The target is a bacterial SnoaL-like domain-containing protein.

Target sequence: MNTTTRTEMPTPVARYFTGMNALDGDAMAAAFAEDGMVNDIRREFLGRDAIRRWAEEESVAAKVVVTRFVQARAHHGDWIADVEVDGEYDKTGLPDPLVLTFYFSLDGDEVSRLIIIGNRPDEPES

Starting binder sequence: MSKRETEEKMMNFLDNMYEILKDRMSEEEFYKYTFRLLKRSYPDATDEEIKEVMRLFREYIEALNQ

In silico complex, binder last:
Amino acid sequence: MNTTTRTEMPTPVARYFTGMNALDGDAMAAAFAEDGMVNDIRREFLGRDAIRRWAEEESVAAKVVVTRFVQARAHHGDWIADVEVDGEYDKTGLPDPLVLTFYFSLDGDEVSRLIIIGNRPDEPES
Amino acid sequence: MSKRETEEKMMNFLDNMYEILKDRMSEEEFYKYTFRLLKRSYPDATDEEIKEVMRLFREYIEALNQ
């Protein structure tokens, strides 16, 4: 049984999530264009080298993995996925399960921009 | 990339972000946040060009809600 999220997932998106679940920061960063960017809850990481460092320090170090793909869709050539994640981070004050939205902007076979958005209405303080 | 193509990409970005954020933040917060992201994504665009796209997007959303 295939879902829309698994069967139709663009190659660079699949590369990113496969790297994430393998705890492989180099693989996660390799999904991006050389001048790609990540916006992780208002923090910005510009360029593949900065993205690799972010992936290692924020995702791999805490052993963050996707535990369930909740839903996803293609829209305007981009990919939007809601995913449940888990890891070895401090869970105090976080929702359980933790659901994040990953918005992948794509340029050919590469991610040009990834924006990660939390689903708690009051979590991102301005 | 032409000015028209850039504006279309900005509109598509706003539409995708609206789908994500319409029930998660206020209209004011939405446009402030997406303005910052568009400036980063399109560094050759002026503030006025981005604001014009946002005005067109707001009109588009208003038309959908009629």
């Amino acid at each position: 049984m295939n879902t829309t999220t698994r069967t139709e997932m663009p190659t660079p998106v699949a590369r990113y999530f496969t790297g994430m679940n393998a705890l492989d920061g180099d693989a996660m960063a390799a999904a991006f264009a050389e001048d790609g960017m990540v916006n992780d809850i208002r923090r910005e990481f510009l360029g593949r080298d900065a993205i690799r460092r972010w992936a290692e320090e924020e995702s791999v170090a805490a052993k963050v993995v996707v535990t369930r793909f909740v839903q996803a869709r293609a829209h305007h050539g981009d990919w939007i996925a809601d995913v449940e994640v888990d890891g070895e981070y401090d869970k105090t004050g976080l929702p359980d399960p933790l659901v994040l939205t990953f918005y992948f902007s794509l340029d050919g076979d590469e991610v040009s921009r990834l924006i990660i958005i939390g689903n708690r209405p009051d979590e991102p303080e301005s | 990339m032409s000015k028209r193509e850039t504006e279309e990409k900005m509109m598509n970005f706003l539409d995708n972000m609206y789908e994500i954020l319409k029930d998660r933040m206020s209209e004011e917060e939405f446009y402030k946040y997406t303005f910052r992201l568009l400036k980063r994504s399109y560094p050759d665009a002026t503030d006025e060009e981005i604001k014009e796209v946002m005005r067109l997007f707001r009109e588009y959303i208003e038309a959908l809600n009629q």

All structures and binding effects described here are computed, not measured.

## Step 1: N12Q, N16D, R24H, R40T

In the starting binder, N12 hydrogen-bonds to target H76, N16 to target H75 and Y103, and R24 to target T101 and N119, while R40 forms a salt bridge with target E44. Swapping all four is predicted to be strongly deleterious. The model cannot place the variant reliably, and the loss cannot be assigned to one swap. The starting binder remains the parent sequence.

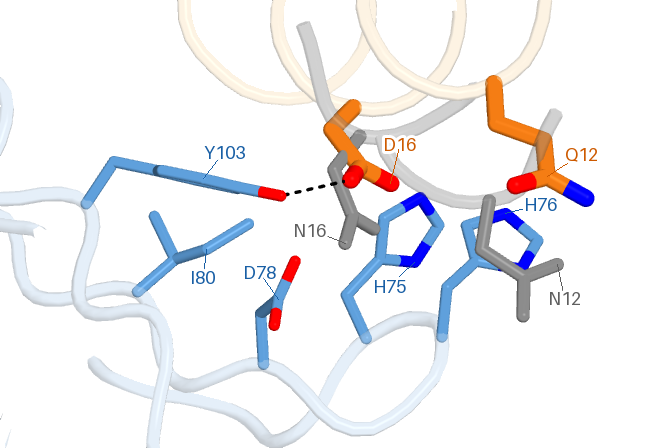
N16D and N12Q are shown near target H75, H76 and Y103, with old side chains gray, new ones orange and target residues blue. Throughout, dashed lines are the polar contacts of just the one model drawn; the discussion ignores those that don't recur across predictions.

## Step 2: E19W, R24M, Y33S, L37S

Binder E19 pairs with target R73, R24 bonds to target T101 and N119, and Y33 and L37 on helix 2 both meet target N39. The variant is far inferior by the score and is dropped. No dependable complex emerges, possibly because contacts on both helices and the intervening loop are disturbed together.

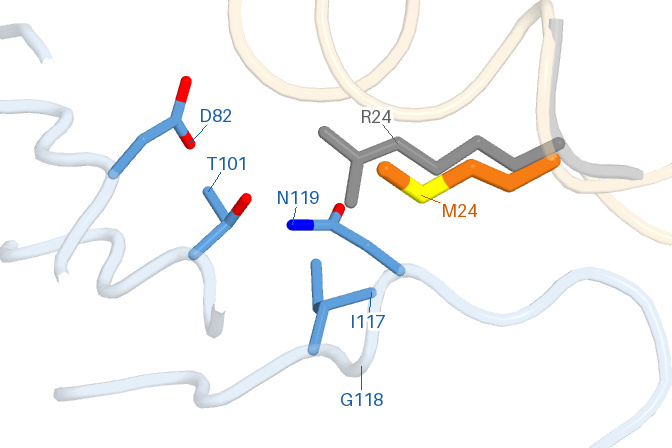
R24M, overlaid on the parent's pose, is shown with target T101, G118 and N119.

## Step 3: E19F, I20D, R24S, R40P

Besides three charged binder residues at the interface, this step replaces I20, which rests against target I80, T101, Y103 and I117. Predicted affinity is much lower, and the binding mode is uncertain. Aspartate would bring a charge onto a largely nonpolar patch, and proline could distort helix 2, though neither is tested alone.

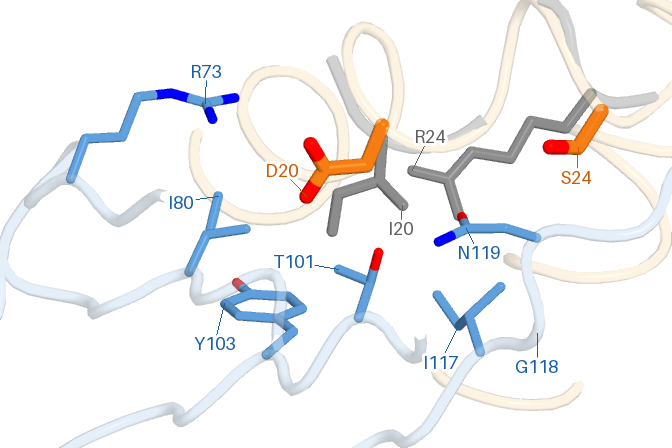
I20D and R24S are superimposed on the parent's pose beside target I80, T101, Y103 and I117.

## Step 4: N12D, F13Y, N16W, S41Y

On binder helix 1, N12 and N16 meet target H76, and F13 lies against target Y103, R113 and I115. On helix 2, S41 hydrogen-bonds to target R113. The predicted effect is strongly negative, with no trustworthy placement. Three enlarged side chains may crowd a closely fitted surface.

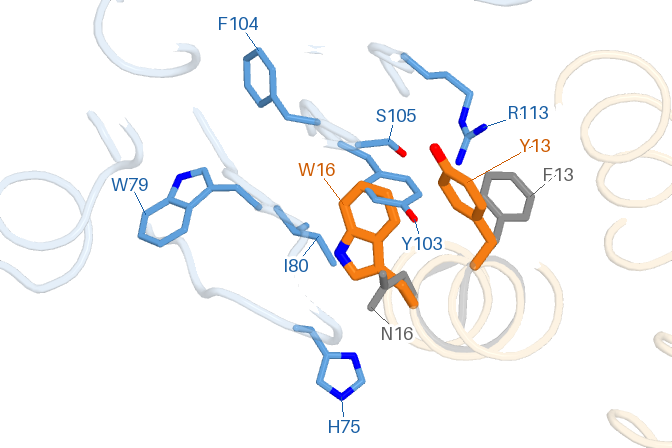
N16W and F13Y, laid onto the parent's pose, appear with target H75, I80, Y103 and R113.

## Step 5: N16H

Binder N16 sits among target H75, H76, I80 and Y103, hydrogen-bonding to Y103 and to both the backbone and side chain of H75. With this single swap, the design is much less likely to bind, by the model. The new contacts cannot be read with confidence. Histidine can also donate and accept hydrogen bonds, but its larger ring probably cannot match the geometry of the compact amide.

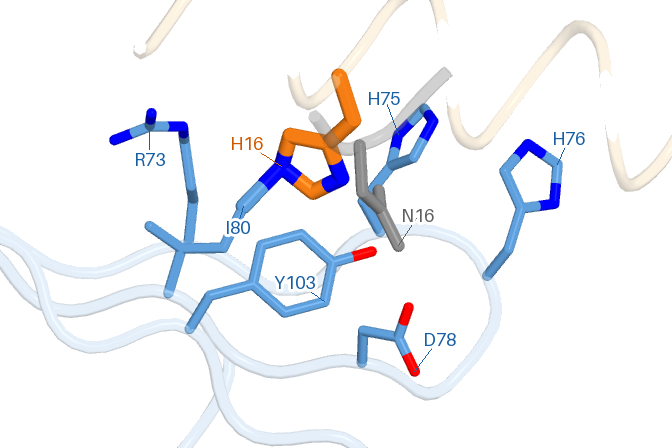
N16H is shown among target H75, H76, D78, I80 and Y103.

## Step 6: E19L

Binder E19, on helix 1, forms a salt bridge with target R73. Leucine here is predicted to be beneficial, and the variant becomes the parent sequence. L19 lies against target R73 and H75. An exposed salt bridge often contributes little because water competes for both charges, so covering the arginine's hydrocarbon stem and the histidine ring may be worth more.

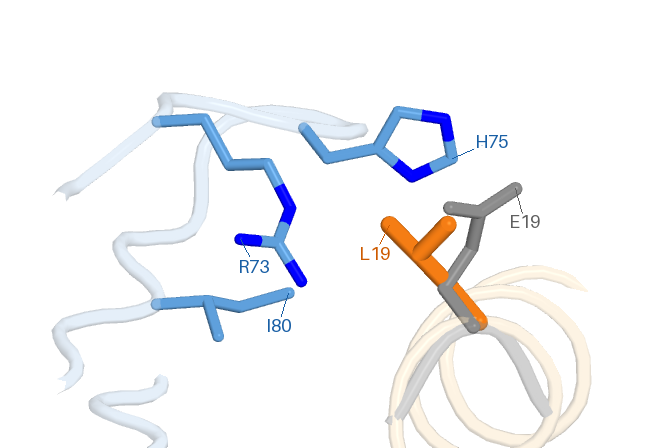
E19L is shown beside target R73, H75 and I80.

## Step 7: N16F

In the new parent sequence, binder N16 hydrogen-bonds to target D78 as well as H75 and Y103. The phenylalanine variant is far inferior by the score, and the model finds no convincing arrangement for it. The ring adds bulk and can make none of these bonds, which again suggests a site suited to a small polar group.

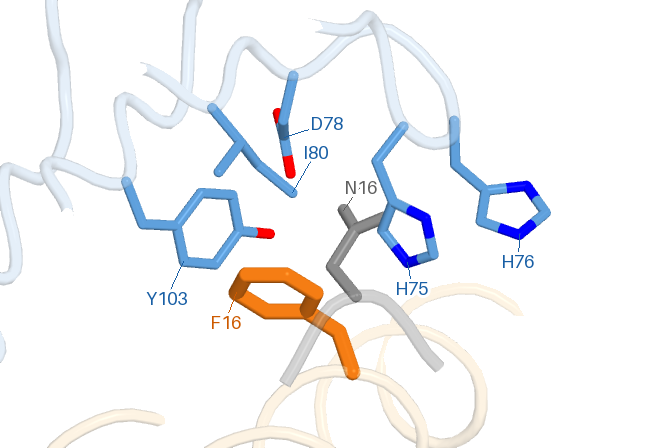
N16F appears with target H75, H76, D78, I80 and Y103.

## Step 8: Y42Q

Binder Y42, in the loop after helix 2, only grazes target R113. Predicted affinity is much lower after the swap. Q42 makes no lasting target contact. Binder L37 leaves target N39 and gains a backbone hydrogen bond to target R113, while binder R24 gains one to the backbone of target G118. These shifts do not clearly explain the loss, though the tyrosine may help position helix 2.

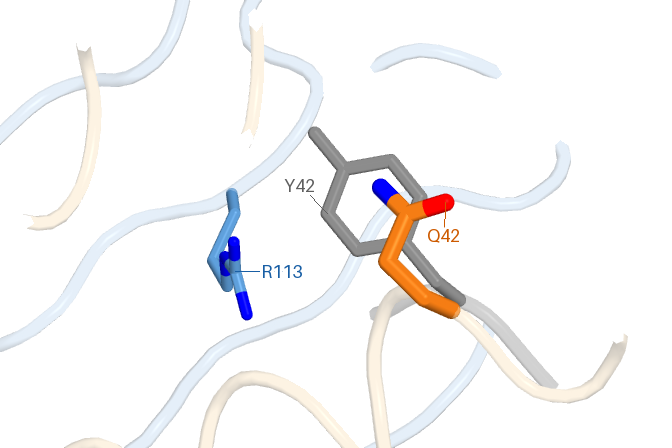
Y42Q is shown next to target R113.

## Step 9: D15Q, N16H, M17L, S41Y

Binder D15 bonds to target H76, N16 holds its polar network, M17 touches target Y103 and I117, and S41 bonds to target R113. The combination is predicted to be strongly deleterious and yields no reliable complex. N16H, damaging alone in step 5, may be sufficient to explain this.

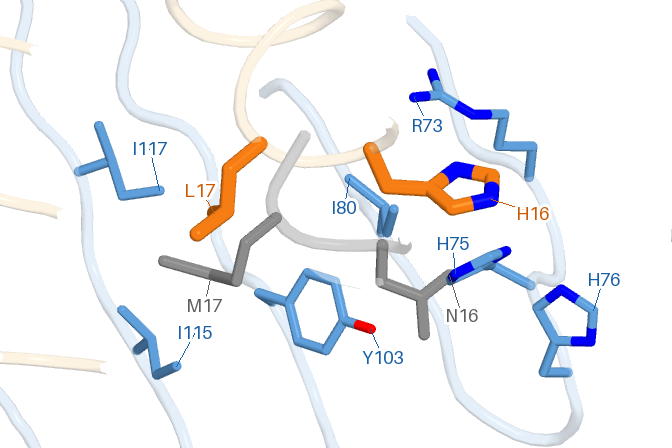
N16H and M17L are shown with target H75, Y103, I115 and I117.

## Step 10: R36Q, R40T, D44G, T46S

On binder helix 2, R36 lies near the like charge of target R42, and R40 forms a salt bridge with target E44. Binder loop residues D44 and T46 have no persistent target contact. The predicted effect is positive, and all four swaps enter the parent sequence.

T40 hydrogen-bonds to target E44 and fits against it and target M37, while Q36, G44 and S46 make no stable contact. Binder R24 gains a bond to the backbone of target G118. Reduced charge repulsion and the added packing at threonine are plausible causes, but neither is isolated. R40T also appears in step 1, so the loss there probably owes more to its companions.

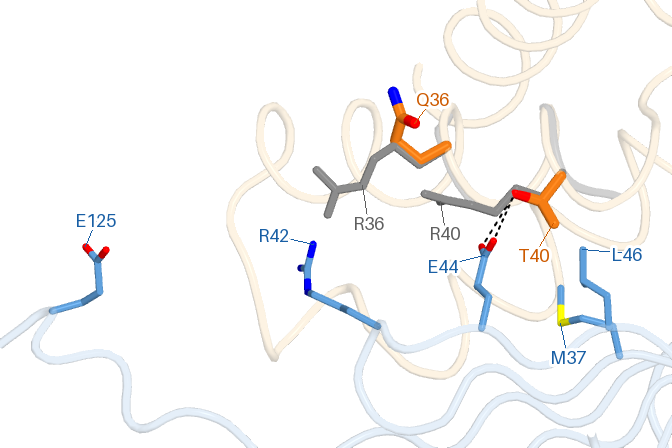
R40T and R36Q are shown near target M37, R42 and E44.

## Step 11: Y33F, T40A, M54Q, E59A

Binder Y33 leans on target R42 and T40 engages target M37 and E44, whereas M54 and E59 on helix 3 lack regular target contacts. By the model, this variant is much less likely to bind. F33 and A40 only brush the target, and binder R24 loses its bond to target G118. Removing the two hydroxyl groups may loosen helix 2, although M54Q could also disturb the binder's fold.

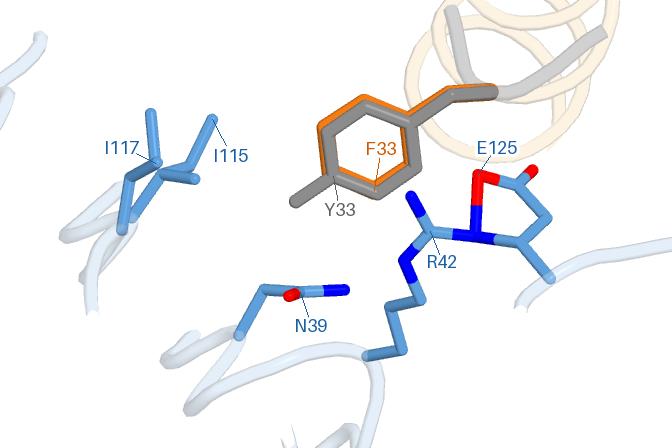
Y33F appears beside target N39, R42 and I115.

## Step 12: F13Y, I20L, R24K, S41T

Binder F13 and I20 cover the patch around target Y103, R24 bonds to target T101 and G118, and S41 bonds to target R113. Predicted affinity is far lower, and the variant has no well-defined position on the target. Each swap is chemically conservative, so at least one of these sites probably depends on exact shape or hydrogen-bond geometry.

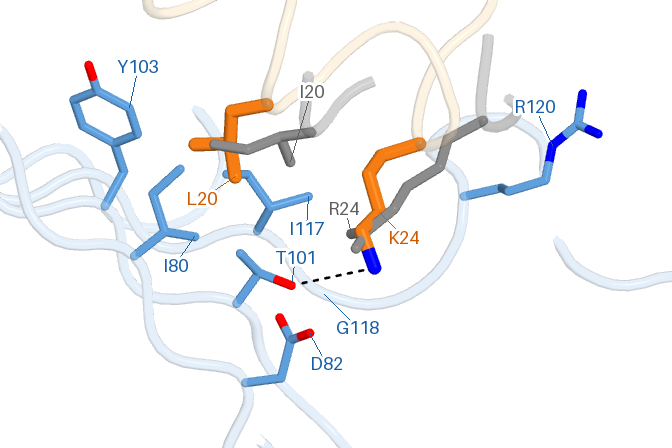
R24K and I20L are shown with target I80, T101, Y103 and G118.

## Step 13: R24E

From the loop after helix 1, binder R24 hydrogen-bonds to target T101 and the backbone of target G118. Reversing its charge has a strongly negative predicted effect. E24 forms a salt bridge with target R120 instead, while binder N16 and L19 lose their packing against target I80 and R73, respectively. The new ion pair apparently cannot replace an arginine that helps seat helix 1.

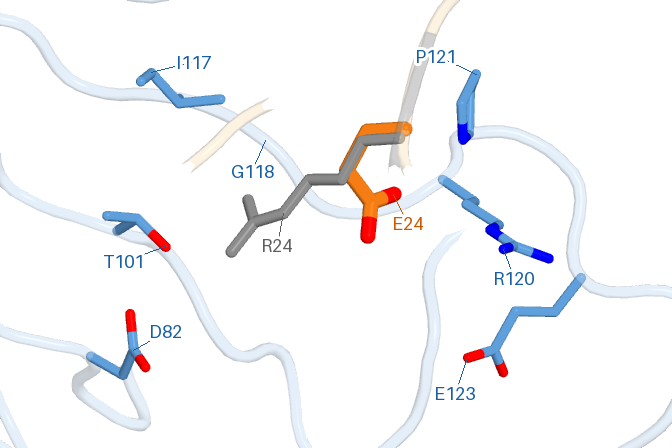
R24E is shown near target T101, G118 and R120.

## Step 14: F13Q, D23V, R24M, Y33L

Binder F13 contacts target Y103, R113 and I115, R24 bonds to target T101 and G118, and Y33 meets target R42. D23 has no regular target partner. The variant is far inferior by the score, and its placement is unresolved. Losing two aromatic rings and the arginine's hydrogen bonds could each contribute.

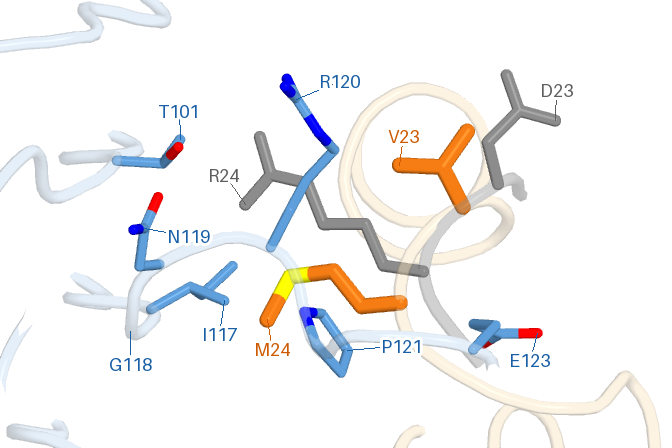
R24M and D23V, overlaid on the parent's pose, appear with target T101, G118 and P121.

## Step 15: F13E, D15A, L19K, R24S

Along with binder F13 and R24, this step changes D15, which bonds to target H76, and L19, which covers target R73 and H75. The set is predicted to be highly deleterious. No credible complex is available to inspect, but E13 would put a charge near target I115, and K19 could repel target R73.

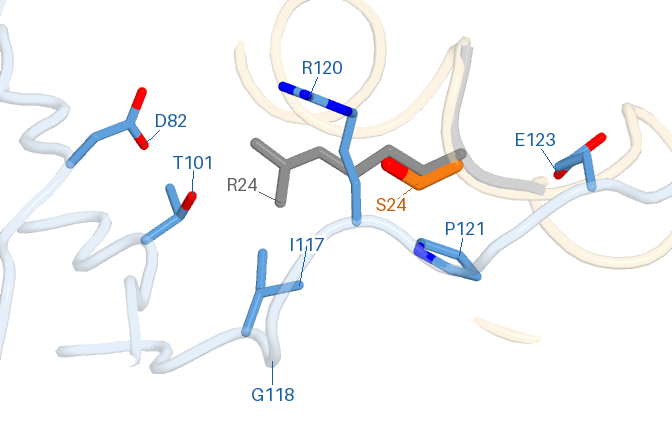
R24S is superimposed on the parent's pose near target T101, I117 and G118.

## Step 16: D23E, R24L, L37F, S41R

Binder L37 rests on target N39 and I115, S41 bonds to target R113, and R24 bonds to target T101 and G118, while D23 makes no lasting contact. The swaps leave predicted affinity much lower. L24 only skims the target, F37 touches target M37, N39 and I115, and R41 brings its positive charge against target R113. Binder T40 also loses target E44. Lost hydrogen bonds and added repulsion are both likely contributors.

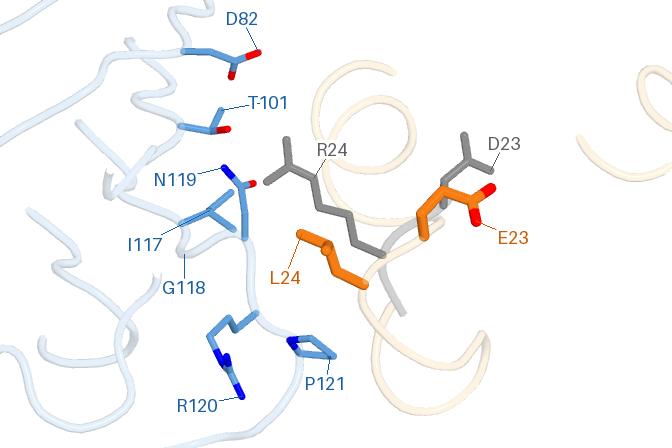
R24L and D23E are shown with target I117, G118, N119 and P121.

## Step 17: L37K

Binder L37 supplies helix 2 with a nonpolar contact to target N39 and I115. Lysine makes the design far less likely to bind, by the model, and leaves the bound arrangement in doubt. The probable cost is removing water from a charged group beside target I115, perhaps compounded by repulsion from target R113.

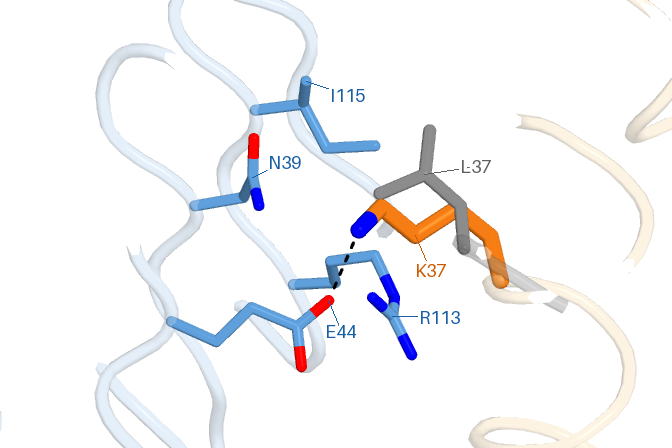
L37K appears among target N39, E44, R113 and I115.

## Step 18: D15A, I20F, D23S, L37K

Binder D15 bonds to target H76, I20 fills the patch around target I80 and I117, and L37 meets target N39 and I115. D23 has no stable target partner. The predicted effect is strongly negative, with no reliable binding mode. L37K alone could account for this, so the step says little about the other swaps.

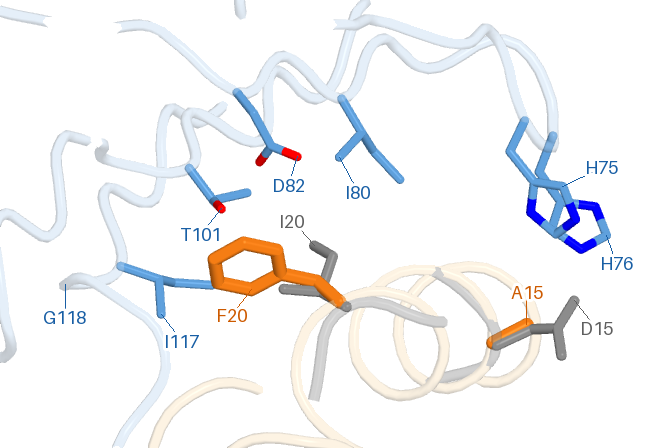
I20F and D15A, laid onto the parent's pose, are shown with target H76, I80, T101 and I117.

## Step 19: S26G, E29G, A45V, L56K

Binder S26 and A45 lie in loops, E29 in helix 2 and L56 in helix 3, and none consistently touches the target. The variant is superior by the score and becomes the parent sequence. The new residues also make no sustained contact, but binder L21 now reaches target P121, and binder M25 reaches target P121 and D122. The glycines may let the turn between helices 1 and 2 settle against this target loop, although no swap is tested separately.

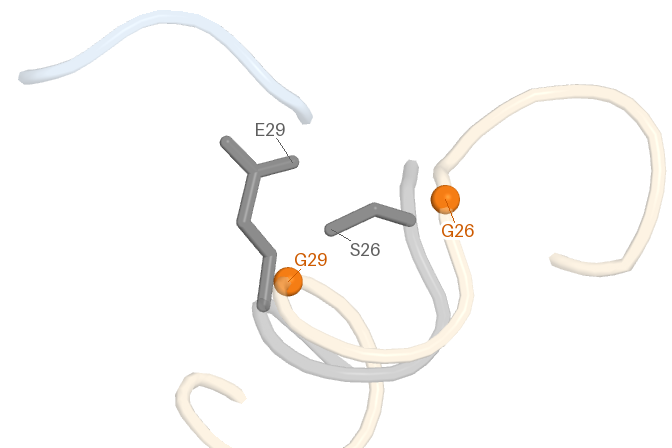
S26G and E29G are shown with no target residue close enough to be drawn.

## The final design and what the target favors

The best design carries E19L from step 6, R36Q, R40T, D44G and T46S from step 10, and S26G, E29G, A45V and L56K from step 19. It is far superior to the start by the score, and its interface is modelled with confidence.

Final binder sequence: MSKRETEEKMMNFLDNMYLILKDRMGEEGFYKYTFQLLKTSYPGVSDEEIKEVMRKFREYIEALNQ

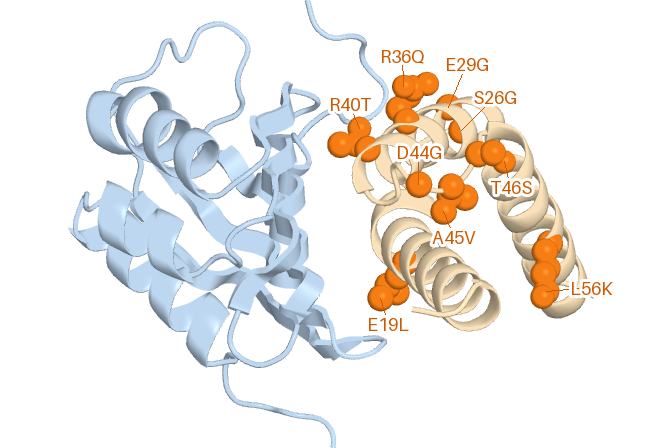
The final complex is shown with the target pale blue, the binder pale orange and side chains that differ from the start as orange spheres.

The predictions favor a nonpolar binder face, formed by F13, M17, I20 and L37, over the target strands bearing I80, Y103, I115 and I117. Specific polar contacts flank it. Binder position 16 favors asparagine, whose small amide bonds to target H75, D78 and Y103, and position 24 favors arginine, which reaches target T101 and the G118 backbone. Single swaps support keeping binder N16, R24 and L37, and also Y42 despite its slight contact. The evidence for binder F13, M17, I20, Y33 and S41, and for N12 and D15 against target H76, rests on contacts and combined swaps and is less certain.

At the edges, the model prefers leucine to glutamate at binder position 19, against target R73 and H75. As parts of grouped swaps, it also favors a neutral residue at 36 near target R42, threonine at 40 against target M37 and E44, and glycines around the start of helix 2. The predictions argue against rings at binder position 16, replacing the arginine at 24 and placing lysine at 37, and more tentatively against positive charges facing target R42, R73 or R113.